The target is a DUF460 domain-containing protein from a Micrarchaeota archaeon, possibly a single domain of it: MYVIVGIDAGINVGYAVLDLNGALVAAGVEKEANDETIVRIVAKIGIPSLVASDVSPAPSFVSKVAARFNVRVFTPNKSMTADEKRLIGSNIIDPHIRDAYAAAVKAYRNYANRLRQVDKLGTLEDKNKLKHLIIQGQALAKILKPEHKPKLPHIERRSVKKKSTKKRK

The starting design is a 79-residue minibinder: NEEEEERRVRQRLIAVGTKQLREAAERLEAEGVKDFSVPFMIFEEDGKLKLAVITIFEDGSELTEYYDENGVFYEIEEN

The predicted pose of the binder on its target:
């Protein structure tokens, strides 16, 4: 399962895990946890596509977790306000889970229009993999099309070398 | 309609999960238990959303409490 992970760093580390449809699938709070602890927990739940912070710039703790998964950190343009986070997580009483959830939701919303385009494709076998690739920076049109050969300059006609077999996406 | 109902159930289970997590953590702290975790998970079984509140102890043993789509406890499991 591919996921977006929101993290609220601090003495009490909150995390919230969304699927790529923006639905919460797991959450928790870890007292005095390090990045390795959060990495182990998240790895049992799913494969991160993105790690999110509610503050800008992202705390080093959040960046360390993202680096362990080799994914990018989403940061908002400005740190999220308490009111914005309460609006997003209005049903979440725990402030650490709420802040982590709000970060993850804001990150999801940044991609939501592009991810909904995948849902409209109707016949694809693995929509979640396509959504994951979009979040990692690949264009939907490139993912769906055969790999294009670049046009080579026509410099000489002496010989043609065989190429290795093309890789599929 | 179906998406709206699923959203309502998920929001209910989030509220239950956060409450149960807090209460379990408070109980364990009051008992002097150290080095525990109480995550919750929302999952689908037989087309219905359910909640698992998972207490993980220092030795790696787990206690899982299950809640149905209405937020009602129905099963406990030890691992």
């Amino acid at each position: 399962m591919y996921v977006i992970v929101g993290i609220d760093a601090g003495i009490n580390v909150g995390y919230a895990v969304l699927d790529l449809n923006g639905a919460l699938v797991a959450a928790g709070v870890e007292k005095e946890a390090n990045d390795e602890t959060i990495v182990r927990i998240v790895a049992k739940i799913g494969i991160p596509s993105l790690v999110a912070s509610d503050v800008s710039p992202a705390p080093s703790f959040v960046s360390k977790v993202a680096a362990r998964f080799n994914v990018r950190v989403f940061t908002p343009n400005k740190s999220m306000t308490a009111d914005e986070k309460r609006l997003i997580g209005s049903n979440i009483i725990d402030p650490h889970i709420r802040d982590a959830y709000a970060a993850a939701v804001k990150a999801y919303r940044n991609y939501a229009n592009r991810l909904r385009q995948v849902d409209k494709l109707g016949t694809l076998e693995d929509k979640n993999k396509l959504k994951h690739l979009i979040i990692q920076g690949q264009a939907l049109a490139k993912i769906l099309k055969p790999e294009h050969k670049p046009k080579l300059p026509h410099i000489e006609r002496r010989s043609v070398k065989k190429k290795s077999t093309k890789k599929r996406k | 309609n179906e998406e709206e109902e699923e959203r309502r159930v998920r929001q209910r289970l989030i509220a239950v999960g956060t409450k149960q997590l807090r209460e379990a953590a408070e109980r364990l702290e009051a008992e002097g238990v150290k080095d525990f975790s109480v995550p919750f998970m929302i999952f689908e079984e037989d087309g219905k959303l359910k909640l698992a509140v998972i207490t993980i102890f220092e030795d790696g043993s787990e206690l899982t409490e299950y809640y149905d789509e209405n937020g009602v406890f129905y099963e406990i499991e030890e691992n």

At the site, the binder's first strand pairs with a target strand, with backbone hydrogen bonds from binder F40 to target A27 and from binder I42 to target V25. Alongside, the binder's first helix lies against target loops bearing A23, L24 and N91 to I93, and reaches target I97. The structures here are computed rather than measured, so every effect on binding is a prediction.

The first candidate combines I14->P, L21->K and I42->F. Binder I14 packs against target L24, N91 and I92, L21 grazes target G28, V29 and I97, and I42 pairs with target V25. The set is predicted to be severely damaging, and no reliable bound arrangement emerges. Proline may disrupt the helix, lysine may bring charge into nonpolar surroundings, and phenylalanine may crowd the strand, but their effects cannot be separated.

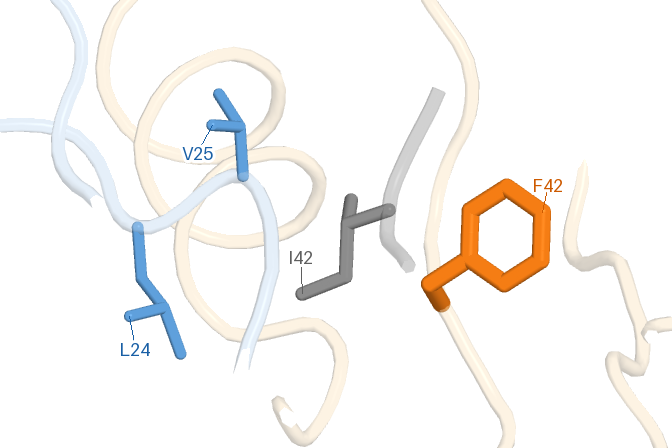
I42->F near target L24 and V25, with the variant laid onto the earlier pose; in close-ups the old side chain is gray, the new one orange and target residues blue. In every panel, a dashed line is a polar contact in that particular model; the discussion ignores those that don't recur across predictions.

The next candidate carries R10->W, R22->S and M41->I. Binder R10 rests on target A23 and hydrogen-bonds to the target L24 backbone, R22 packs against target I93, and M41 skims target V25 and A26. This candidate underperforms badly in silico. Binder W10 meets target L24, N91 and Y101, I41 meets target A26, and E62 gains a salt bridge to target K44. However, binder S22 has no lasting contact, and the hydrogen bonds from positions 10 and 11 disappear. The new packing perhaps fails to repay these losses.

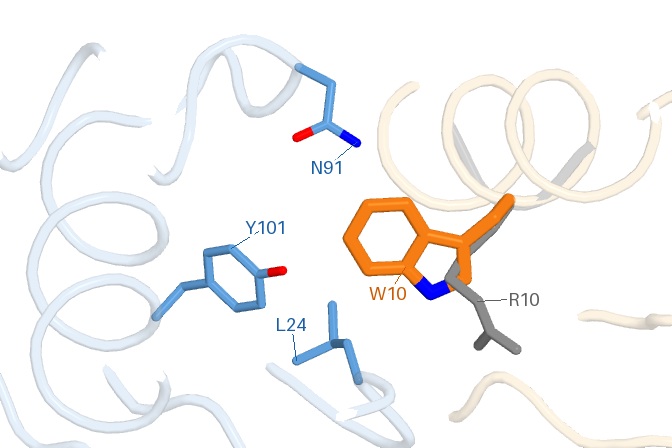
R10->W with target L24, N91 and Y101, the old binder laid onto the new pose.

T18->V alters a binder helix residue that packs against target I92 and I97. The change is predicted to stabilize the complex greatly, and it is carried forward. Binder V18 now leans on target D94. Elsewhere, binder M41 packs against target I45 and E62 forms a salt bridge with target K44, while Q11 loses its backbone hydrogen bond to target N91. Valine resembles threonine in shape but has a methyl in place of the hydroxyl, which probably suits the nearby isoleucines and may let the whole binder seat better.

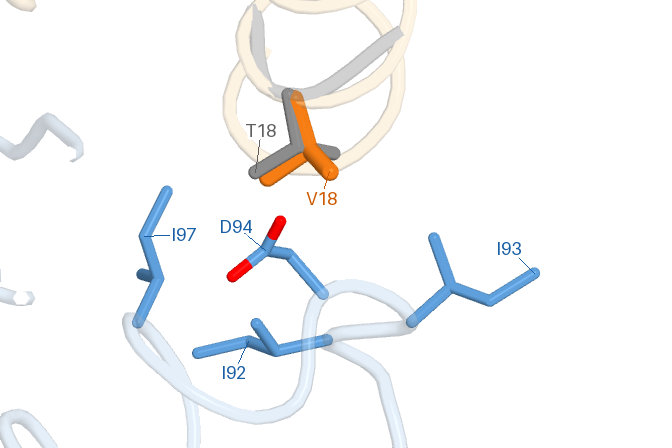
T18->V with target I92, I93, D94 and I97, the old binder laid onto the new pose.

F40->L, E77->L and N79->Q come together. Binder F40 covers target L24 and A27, E77 brushes target K163 and S164, and N79 has no lasting contact. Against the best design so far, the combination is predicted to be damaging. Binder L40 retains its pairing and packing with target A27 but no longer covers L24, while L77 meets target K163 and Q79 grazes target S164. The smaller side chain at 40 may leave a gap, though it is not tested alone.

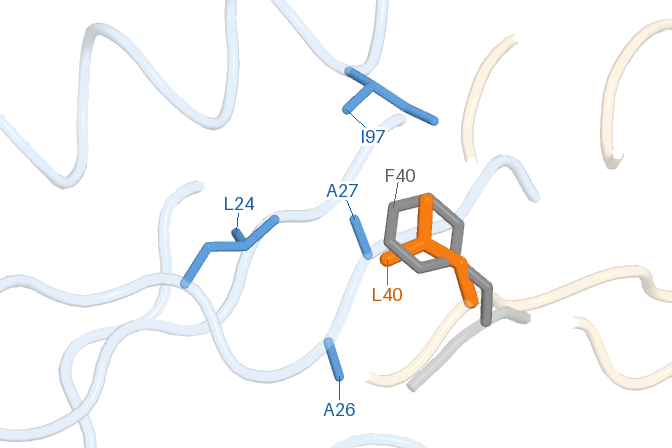
F40->L with target L24, A26, A27 and I97.

I54->M replaces a residue in the binder's second strand that makes no persistent target contact. It is predicted to be tolerated, without benefit, and is not kept. The methionine only grazes target V160, probably too lightly to matter.

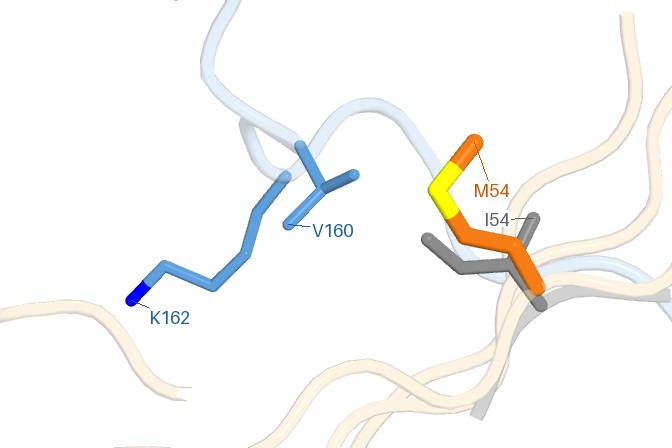
I54->M with target V160 and K162.

I14->V shortens the binder side chain lying against target L24 and I92. In silico, this candidate is level with the best design so far, which stands. Valine holds both contacts, while binder Q11 gains packing on target N91 and F40 loses it on target L24. The smaller branched side chain appears sufficient here.

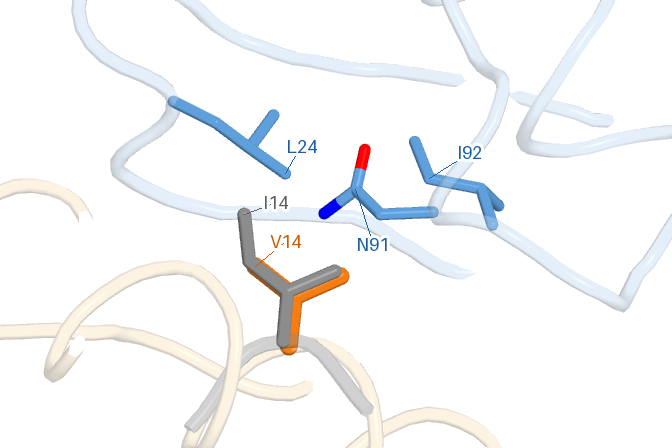
I14->V with target L24, N91 and I92.

Another candidate joins A15->K, P39->F and F57->L. Binder A15 and F57 have no regular target partners, and P39 lightly touches target Y15, A27 and G28. The candidate outperforms the best design so far in silico, and all three changes are carried forward. Binder F39 packs against target Y15, I41 and I45, K15 lies against target N91, and L57 makes no lasting contact. Binder Q11 packs on target N91 and recovers its hydrogen bond there, I56 meets target K44, and V18 eases off target D94. An aromatic ring filling a hydrophobic patch is a plausible explanation, especially as proline fits poorly in strands, but the credit belongs to the group.

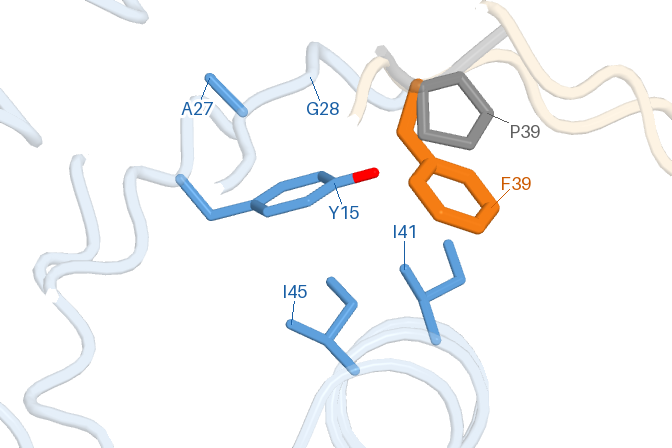
P39->F with target Y15, A27, G28, I41 and I45.

Y74->F removes a hydroxyl from a binder residue with no sustained target contact. The predicted effect is neutral, so tyrosine stays. Phenylalanine finds no partner either, suggesting that the hydroxyl matters little to the interface.

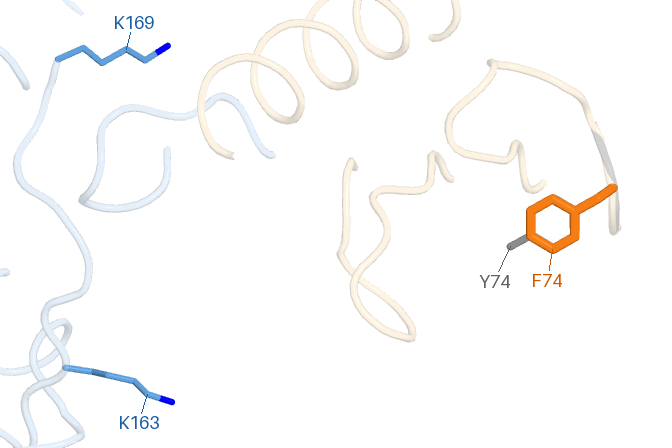
Y74->F with target K163 and K169.

E77->L is now tried alone, at the binder position that brushes target K163 and S164. It is predicted to be tolerated but offers no gain and is set aside. Leucine makes no lasting contact. This points toward F40->L or N79->Q as the earlier source of damage, although the surrounding design has since changed.

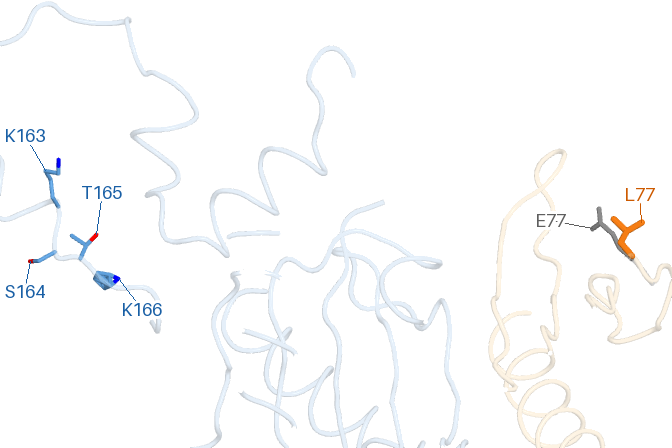
E77->L with target K163, S164, T165 and K166.

F43->V trims a binder ring that packs against target V160. The candidate performs about as well in silico as the best design so far, which is retained. The V160 contact vanishes, the binder repositions, and its V18 returns to target D94. Packing on V160 therefore seems dispensable.

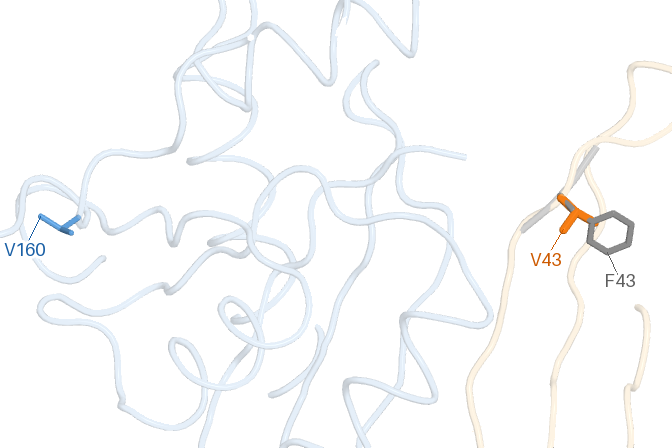
F43->V with target V160.

I14->T, D35->N and E75->K are tested as a group. Binder I14 contacts target L24 and I92, D35 sits in a loop without target partners, and E75 skims target T165 and K167. Together they are predicted to be tolerated, and none is adopted. Although the binder moves, its T14 preserves both contacts, while N35 and K75 make no lasting ones. Isoleucine, valine and threonine all branch at the beta carbon, so shape may matter more than polarity at 14.

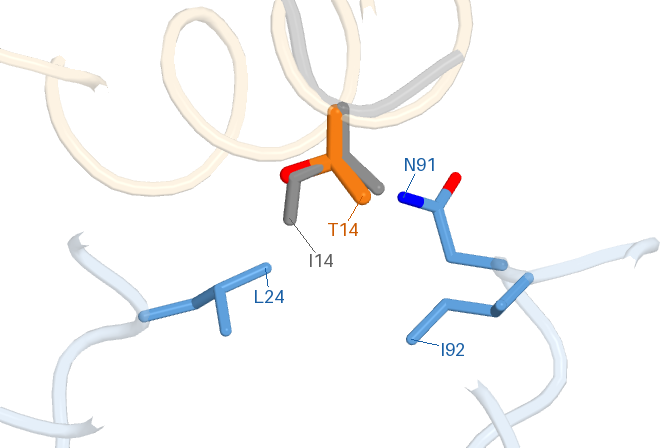
I14->T with target L24, N91 and I92.

V18->K arrives with S37->G and E45->F. Binder V18 lies in light contact with target I92, I93, D94 and I97, S37 hydrogen-bonds to target E30, and E45 has no consistent partner. These changes are predicted to destabilize the complex severely, and the model cannot place the binder with confidence. Despite the nearby aspartate, lysine may be too long and too polar for a spot lined with isoleucines. Glycine also removes the hydrogen-bonding hydroxyl and may loosen the strand.

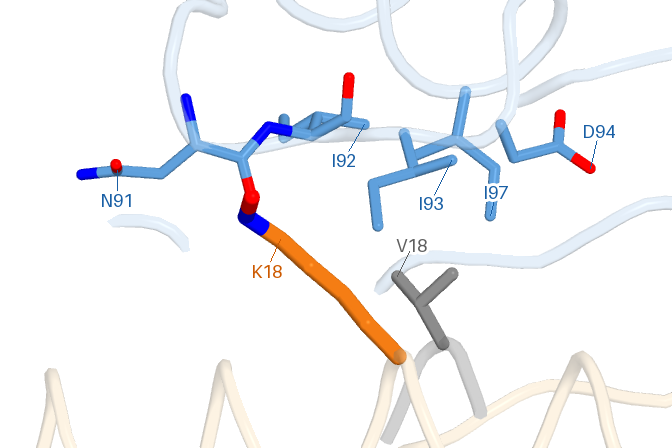
V18->K with target N91, I92, I93, D94 and I97.

The following candidate has F36->V, V38->F and E75->P. The original binder residues make only glancing contacts: F36 with target E30, V38 with target Y15 and G28 to E30, and E75 with target T165 and K167. It underperforms in silico. The binder settles differently, its V36 and P75 have no lasting contacts, and F38 grazes the same residues as valine did. Such small differences do not explain the result, though proline could distort the binder's fourth strand.

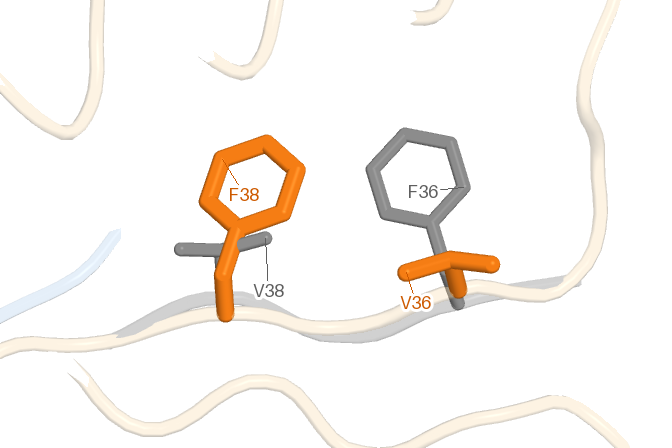
V38->F and F36->V, with no target residue close enough to be drawn.

E45->F is next tested by itself, at a binder position without a regular target contact. It is predicted to be neither advantageous nor damaging, and is not kept. The binder moves, but the ring finds no partner. The earlier loss of a reliable complex thus more likely stems from V18->K, S37->G or both.

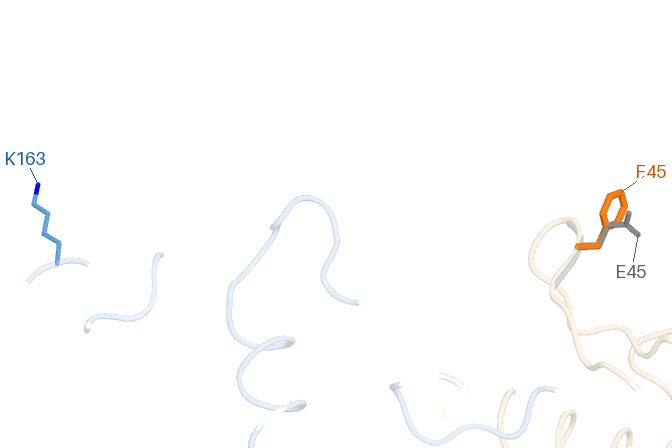
E45->F with target K163.

K15->R, M41->K and E78->V form another candidate. Binder K15 packs against target N91, M41 rests on target I45, and E78 brushes target K166. The set is predicted to be tolerated, leaving the best design so far in place. In a shifted arrangement, binder R15 adds a hydrogen bond to target N91 and V18 meets target D94, but K41 gives up target I45 and V78 has no lasting contact. The gains and losses may cancel.

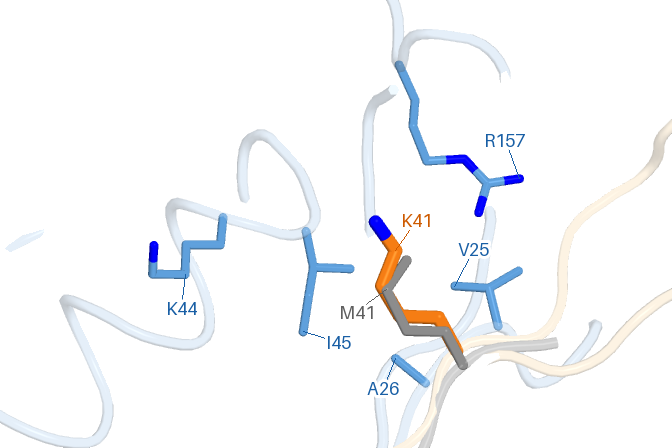
M41->K with target V25, A26, K44, I45 and R157.

V38->F is combined with E45->M and E77->I. Binder V38 grazes target Y15 and G28 to E30, E45 has no regular partner, and E77 skims target K163 and S164. This combination is predicted to destabilize the complex. The binder is displaced, its F38 gains no firm contact, and M45 and I77 have no lasting partners. Since positions 45 and 77 each accept another hydrophobic residue, and both candidates with F38 fall behind, the bulky ring is the likeliest cause, although it is never isolated.

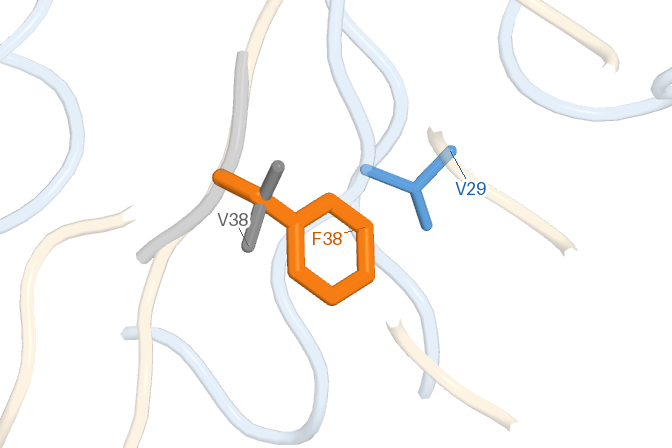
V38->F with target V29.

The best design overall carries A15->K, T18->V, P39->F and F57->L. It far outperforms the start in silico, and its interface is predicted with confidence: NEEEEERRVRQRLIKVGVKQLREAAERLEAEGVKDFSVFFMIFEEDGKLKLAVITILEDGSELTEYYDENGVFYEIEEN

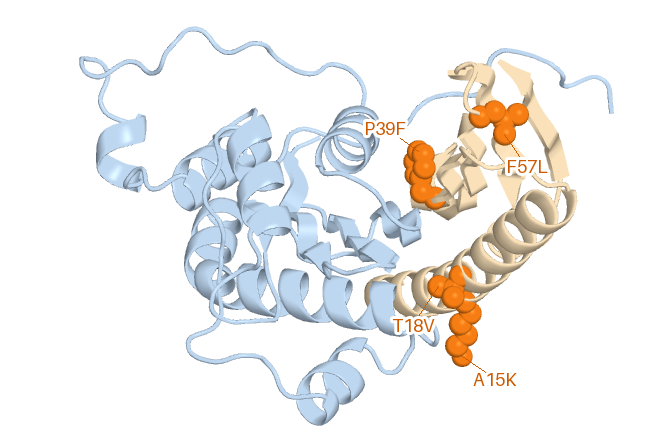
The final complex, with the target pale blue, the binder pale orange and side chains that differ from the start as orange spheres.

For this target, the predictions favor a binder strand that pairs with target V25 and A27 through positions 42 and 40. Aromatic side chains appear to suit position 39, against target Y15, I41 and I45, and position 40, over target L24. The favored design also keeps binder S37 hydrogen-bonded to target E30, and sets binder I56 and the acidic E62 against target K44.

On the binder helix, the clearest predicted preference is for small, nonpolar valine over threonine at 18. A beta-branched residue suits position 14, lysine or arginine at 15 can join Q11 at target N91, and R10 supplies a hydrogen bond to the target L24 backbone. Binder positions 43, 45, 54, 74 and 77 appear permissive, and extra hydrophobicity at the last four brings no predicted gain. The changes to avoid, each inferred from candidates with several changes, are proline at 14, lysine at 18, glycine at 37, a bulky ring at 38, a smaller side chain at 40, and loss of the arginines at 10 and 22.